The target is a transglycosylase, or possibly one domain of it: MKVTCNDGCKREFLVGEVKTKNVKADIEKTYFICPRCGKEYTVLLTDSKIRQEQQRLKELEKEQIALREKIVKDMSLLSQSLEGQMIG

The starting design is a minibinder of 65 residues: MKFSGKLSIKGIRLALMAEQFMKDGIAKKSEEEIAELVEEYAKEADKSDNFNKVADEFIKKVLED

The binder's first helix lies across a largely nonpolar surface formed by the target's strands and loops. Binder I9, I12 and L16 gather around target F32, with target V3, V15, Y41 and V43 nearby, and binder R13 hydrogen-bonds to the backbone of target T42. Farther along, binder M17, Q20 and F21 meet target L44. The loop before this helix covers target M1, while the loop after it reaches a target helix bearing Q54, L57 and E61.

All structures and binding effects here are computed, and experiments might show something different. Each mutant is made from and compared with the working design, the best so far, which at first is the starting design.

The mutant I9T/R13Y is computed to be strongly unfavorable. Binder I9 ordinarily nestles among target V3, F13, F32 and Y41, while binder R13 rests on target F32 and bonds to the T42 backbone. Threonine brings a hydroxyl into a greasy patch, and tyrosine may be unable to reproduce arginine's hydrogen bond. The mutant cannot be placed reliably on the target, so both explanations are inferences.

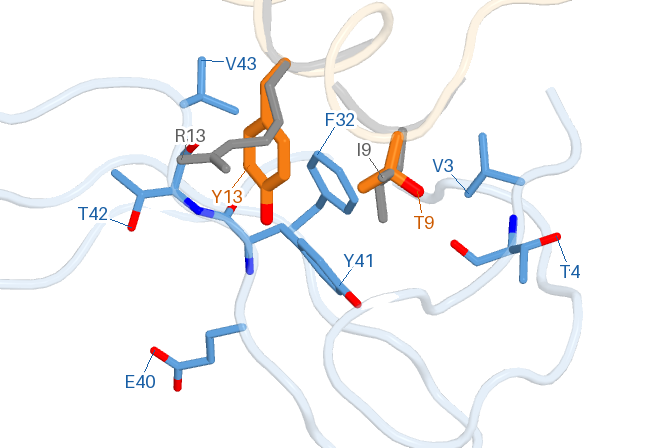
Binder edits I9T/R13Y are overlaid on the working design's pose near target V3, F32, Y41 and T42, with old side chains gray, new ones orange and target residues blue. Dashes in these pictures mark polar contacts in a single prediction; a bond that most other predictions lack is treated as absent in the text.

R13Y/L16Q/M17A is also strongly unfavorable in the model, with no dependable bound arrangement. Besides replacing the arginine, it puts a polar amide where binder L16 meets target V18, F32 and V43, and shortens the side chain lying against target V43 and L44. Burying an amide without a partner is generally costly, but the three effects cannot be separated.

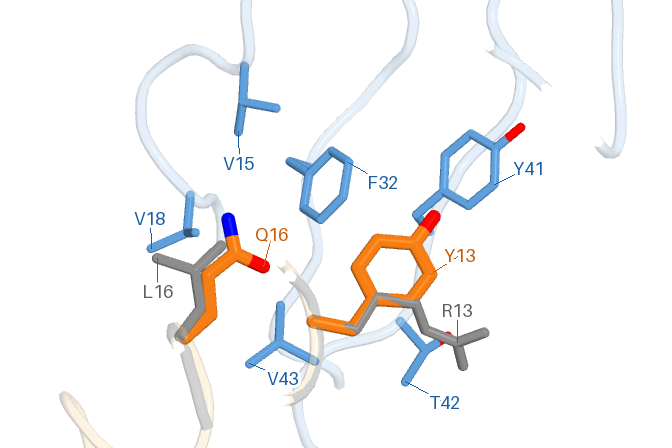
R13Y/L16Q is overlaid on the working design's pose beside target V18, F32, T42 and V43.

For L16I/Q20D, the computed effect is highly unfavorable. Isoleucine is as nonpolar as leucine but branches closer to the backbone, which may spoil the fit between target V18, F32 and V43. Aspartate places a charge where binder Q20 leans on target L44. Both also favor a helix less than the residues they replace, although the mutant's own contacts are uncertain.

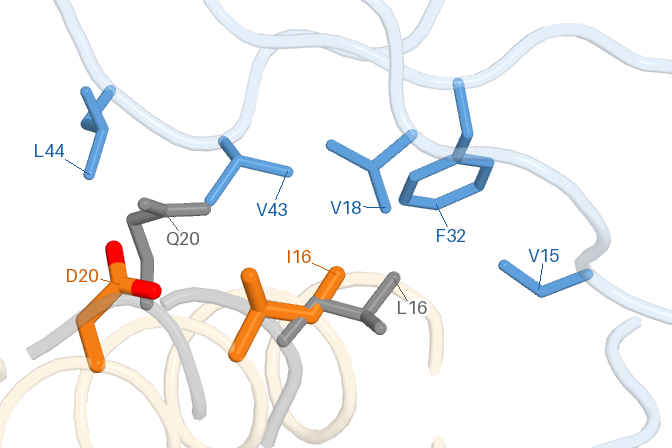
L16I/Q20D is shown with target V18, F32, V43 and L44.

The pair L7M/I12Q is computed to be unfavorable. Binder M7 keeps leucine's contact with target M1, and binder Q12 retains target M1, V15 and F32 while also reaching V3. Touching more of the target therefore need not help. A plausible cost is that glutamine's amide gives up water to sit among nonpolar side chains.

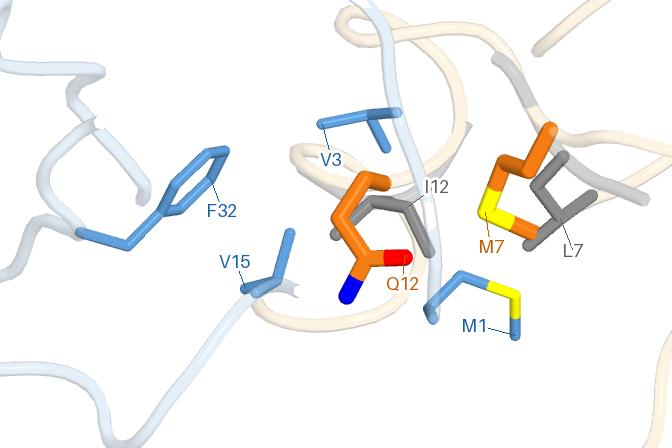
L7M/I12Q appears beside target M1, V3, V15 and F32.

Aromatic residues at the same positions, L7F/I12Y, give an unfavorable prediction too. No trustworthy complex emerges to show why. Tyrosine may be too bulky or too polar for the space that binder I12 fills between target M1, V15 and F32, and phenylalanine changes the shape presented to target M1.

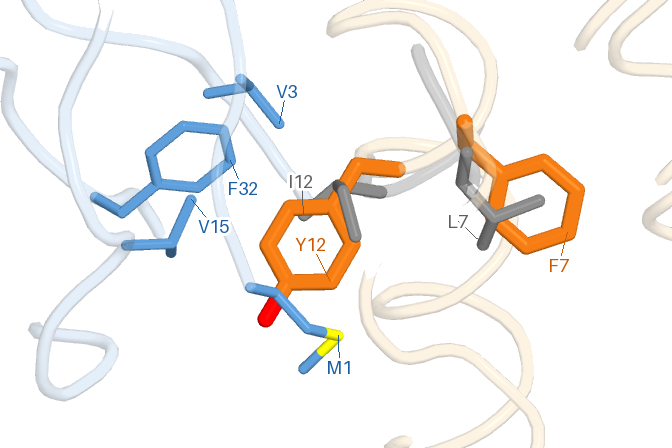
Target M1, V3, V15 and F32 are drawn around L7F/I12Y.

I9Y/G25K/I26T is computed to be very unfavorable, and its position on the target is unresolved. The tyrosine could crowd target V3, F32 and Y41. In the binder's loop, lysine removes glycine's backbone freedom near target E61, and threonine offers less nonpolar surface to target Q54 and L57 than isoleucine does.

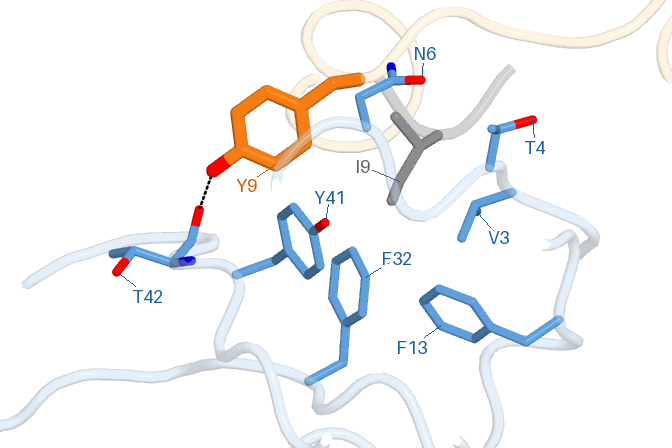
I9Y is shown among target V3, F13, F32 and Y41.

With F21Y/D24K/G25Y, the prediction is unfavorable. Binder F21 rests against target L44, whereas binder D24 only grazes target Q54 and K58, and binder G25 scarcely reaches target E61. A lysine near target K58 could be repelled, and a ring in place of glycine could strain the loop. Without a reliable structure, these remain possibilities.

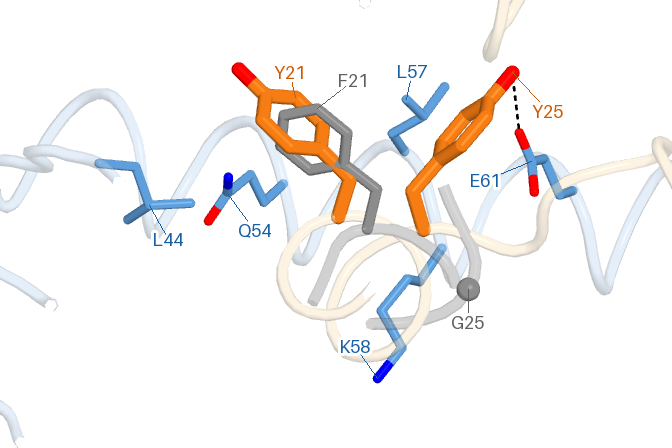
F21Y and G25Y appear with target L44, Q54, L57 and E61.

A large unfavorable effect is computed for L16Q/I26S. Each edit exchanges a hydrocarbon side chain for a polar one, the first against target V18, F32 and V43, the second against target Q54 and L57. Losing nonpolar packing in separate parts of the site may be why the model finds no convincing placement.

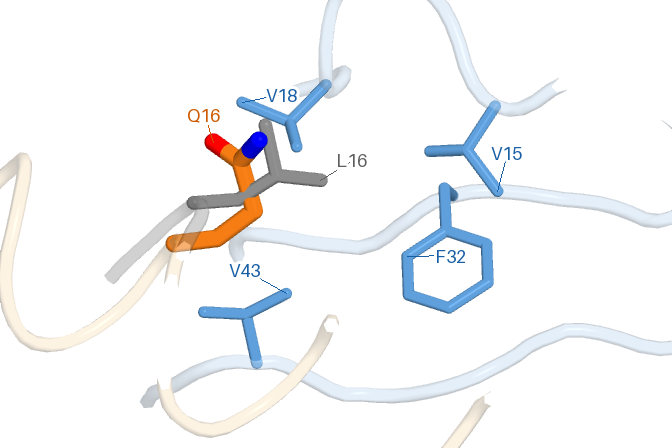
L16Q is drawn beside target V15, V18, F32 and V43.

I9Y/F21K/K28V comes out strongly unfavorable, again without a well-defined complex. Tyrosine takes the place of binder I9 in the cluster around target F32, a charged lysine replaces the ring beside target L44, and valine removes the positive charge next to target E61. Any of these could contribute.

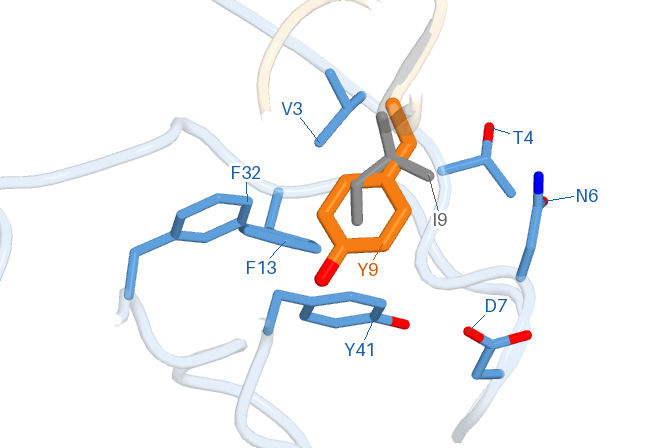
I9Y is overlaid on the working design's pose near target V3, F13, F32 and Y41.

The model finds S8I/M17V/G25H highly unfavorable. Binder S8 and G25 only brush target V3 and E61, respectively, so their old contacts explain little, and the new ones are uncertain. Valine, branched near the backbone, may suit the helix less well than methionine where it passes target V43 and L44.

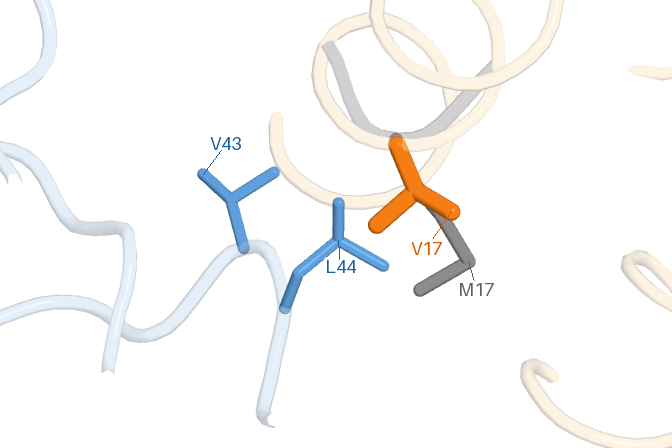
M17V is overlaid on the working design's pose next to target V43 and L44.

R13Q/I26H is computed to be unfavorable. Glutamine can donate a hydrogen bond, but it is shorter than arginine and may not reach the backbone of target T42. Histidine presents a flat, polar ring where binder I26 meets target Q54 and L57. The mutant's placement is too doubtful to confirm either explanation.

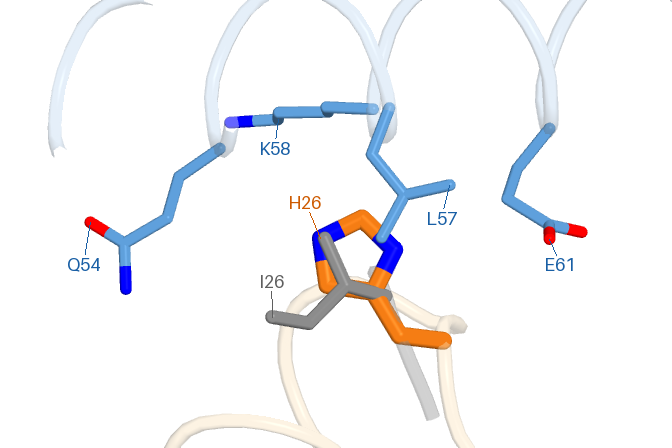
I26H is shown with target Q54, L57, K58 and E61.

The prediction for M17F/D24Y is likewise unfavorable. A rigid ring replaces the flexible methionine against target V43 and L44, and another replaces the aspartate at the rim near target Q54 and K58. The added bulk may be hard to accommodate, though there is no dependable bound structure to inspect.

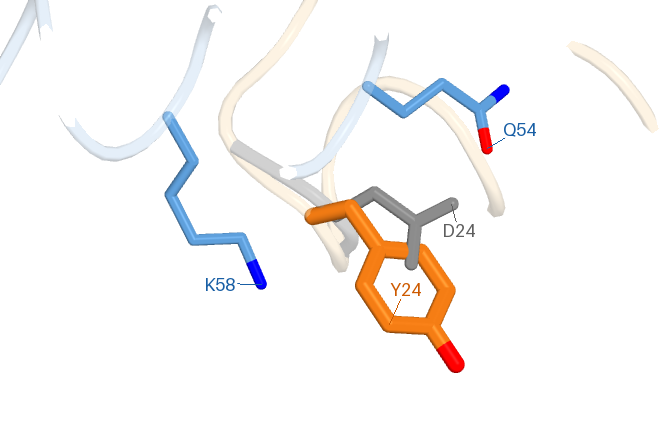
D24Y is overlaid on the working design's pose beside target Q54 and K58.

R13M/M17W/K28L is strongly unfavorable by computation and leaves the binding geometry unsettled. Methionine cannot supply arginine's side-chain hydrogen bond to target T42, tryptophan may crowd target V43 and L44, and leucine has no charge to complement target E61. Even at a largely nonpolar site, extra hydrophobic surface is not enough.

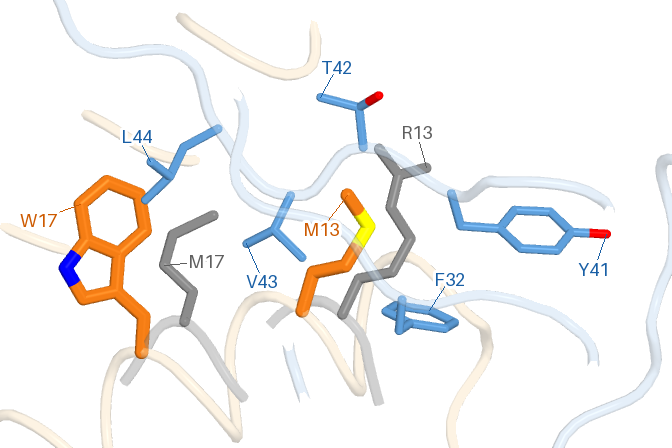
R13M/M17W appears with target F32, T42, V43 and L44.

The mutant I9V/I12V/D24N is computed to be favorable and becomes the working design. Binder V9 keeps target V3, F32 and Y41 but lets go of F13, while binder V12 keeps target M1, V15 and F32 and gains V3. Valine preserves isoleucine's branched, nonpolar character with one carbon fewer, perhaps letting the helix settle more comfortably. Binder N24, like the aspartate before it, only skims target Q54 and K58. No single edit can be credited, and all three are carried forward.

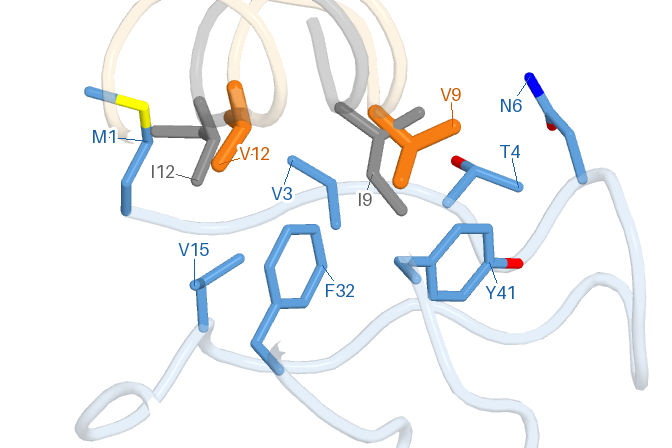
I9V/I12V is shown among target M1, V3, V15, F32 and Y41.

For A15L/M17A, the computed effect is strongly favorable, and both edits join the working design. Binder A15 has no steady contact, but leucine there reaches target M1, from which binder L7 withdraws somewhat. Binder M17, which in the preceding design lies against target V43, gives way to an alanine against target L44. Elsewhere, binder F21 gains packing against target L44, binder I26 against target K58, and binder K28 against target E61.

These distant gains suggest that a small, helix-favoring side chain at position 17 lets the helix and following loop seat better, though the leucine may be equally responsible. M17A also occurs in the strongly unfavorable R13Y/L16Q/M17A, a reminder that a combination's outcome does not apply to each of its edits.

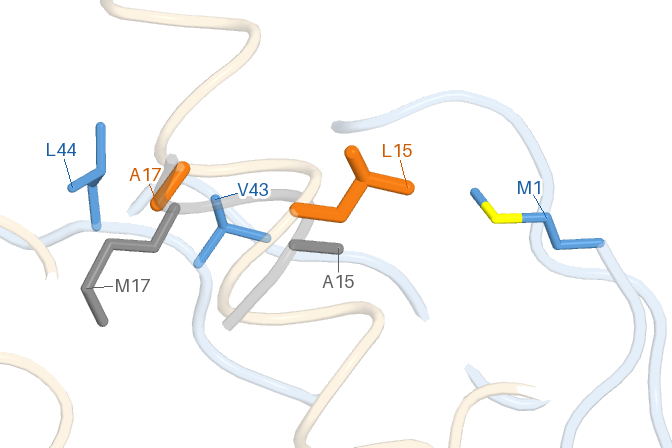
A15L/M17A is drawn with target M1, V43 and L44.

Against this working design, K6W/L16F is computed to be unfavorable. Binder K6 forms a salt bridge with target E12, which tryptophan gives up for a glancing contact with target K2. Binder F16 retains target V18, F32 and V43 and adds V15, but binder V12 loses target V3. The lost charge pair, displacement by the larger ring, or both may account for the result.

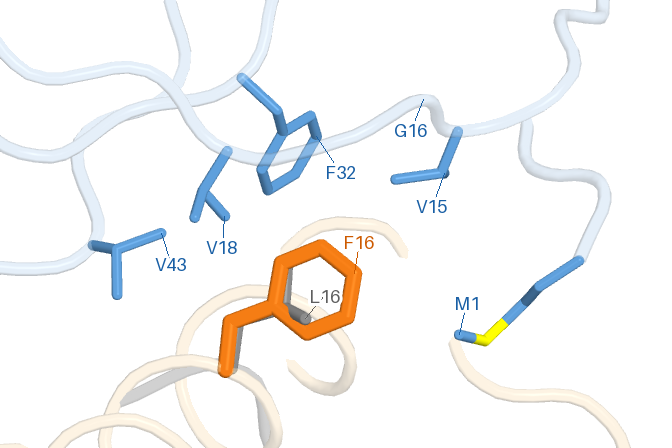
L16F appears among target V15, V18, F32 and V43.

Q20Y/K28R also has an unfavorable computed effect. Binder Y20 stays on target L44 and adds packing and a hydrogen bond with target Q54. However, binder R28 touches target E61 without lysine's salt bridge, binder A17 and F21 lose target L44, and binder I26 loses target K58. The tyrosine may prop this end of the interface open, so that its new bond comes at its neighbors' expense.

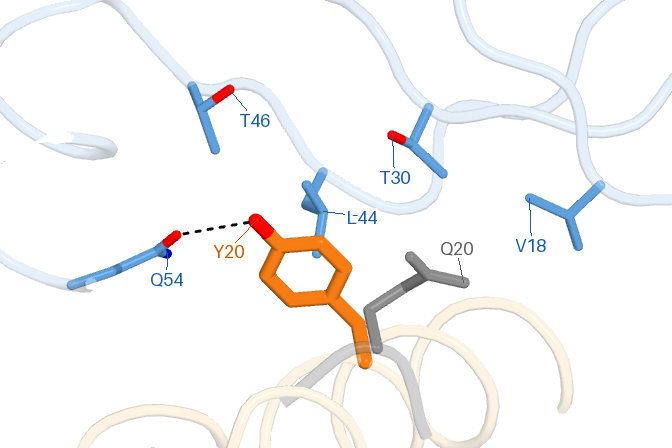
Q20Y is shown near target V18, T30, L44 and Q54.

S8E/L15F/K28R is predicted to be unfavorable. Binder E8 lightly touches target V3, T4 and N6, where serine brushes only V3. Binder F15 keeps the contact with target M1, and binder R28 this time preserves the salt bridge with target E61. The contacts do not explain the decline.

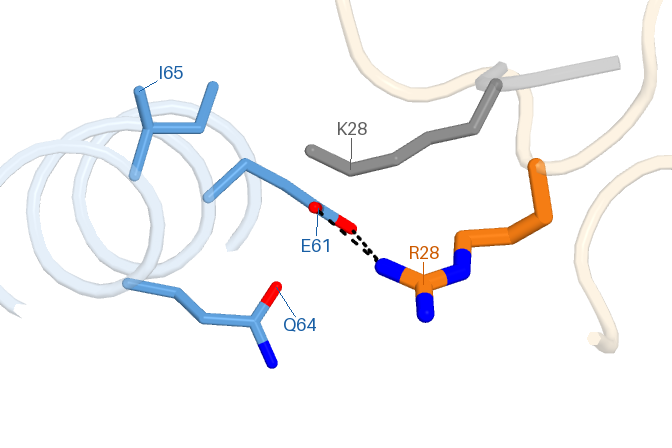
K28R is drawn beside target E61, Q64 and I65.

L7F/L16V/A17I is computed to be strongly unfavorable. Binder F7 makes firmer contact with target M1, but binder V16 holds only target V18 and V43, falling short of F32. Binder I17 meets target V43 instead of L44, and binder R13 loses its packing against target Y41. Shortening position 16 while enlarging its neighbor plausibly leaves a central gap and shifts the helix.

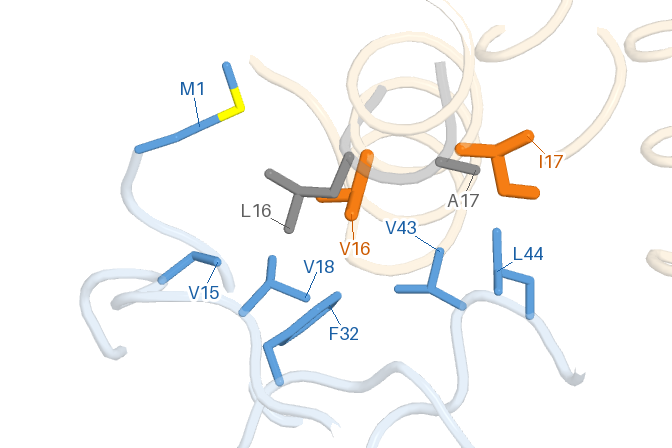
L16V/A17I appears with target V18, F32, V43 and L44.

The best design overall carries I9V/I12V/A15L/M17A/D24N. It is computed to be far more favorable than the start, and its interface is predicted with confidence.

Its sequence is: MKFSGKLSVKGVRLLLAAEQFMKNGIAKKSEEEIAELVEEYAKEADKSDNFNKVADEFIKKVLED

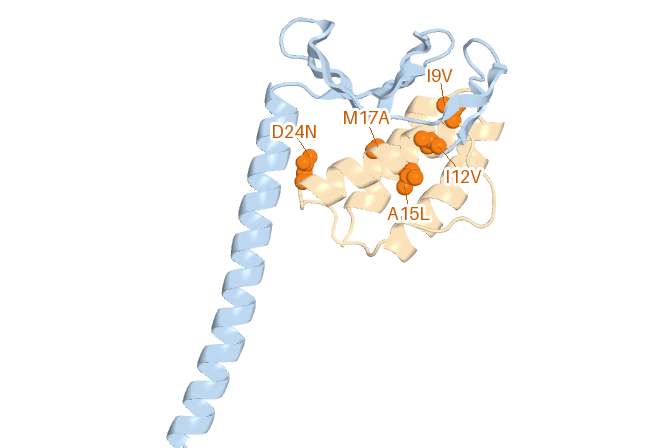
The whole final complex shows the target in pale blue and the binder in pale orange, with side chains that differ from the start as orange spheres.

The predictions favor a binder helix that presents compact, nonpolar side chains to the patch around target F32: valines at positions 9 and 12, and leucine at 16. They also favor leucine at binder position 15, reaching target M1, together with alanine at 17, which joins binder Q20 and F21 around target L44. Beyond the helix, binder I26 supplies nonpolar packing against target Q54, L57 and K58. The favored design keeps its specific polar partners as well, with binder R13 bonding to the backbone of target T42, and binder K6 and K28 pairing with target E12 and E61.

Because the edits come in combinations, the cautions for individual positions are tentative. The predictions argue against polar or aromatic residues at binder positions 9, 12 and 16, valine or isoleucine at 16 and 17, rings at 17, polar residues at 26, and replacing R13 or either salt-bridging lysine. They also disfavor gaining a contact at one position while loosening the fit of those around it.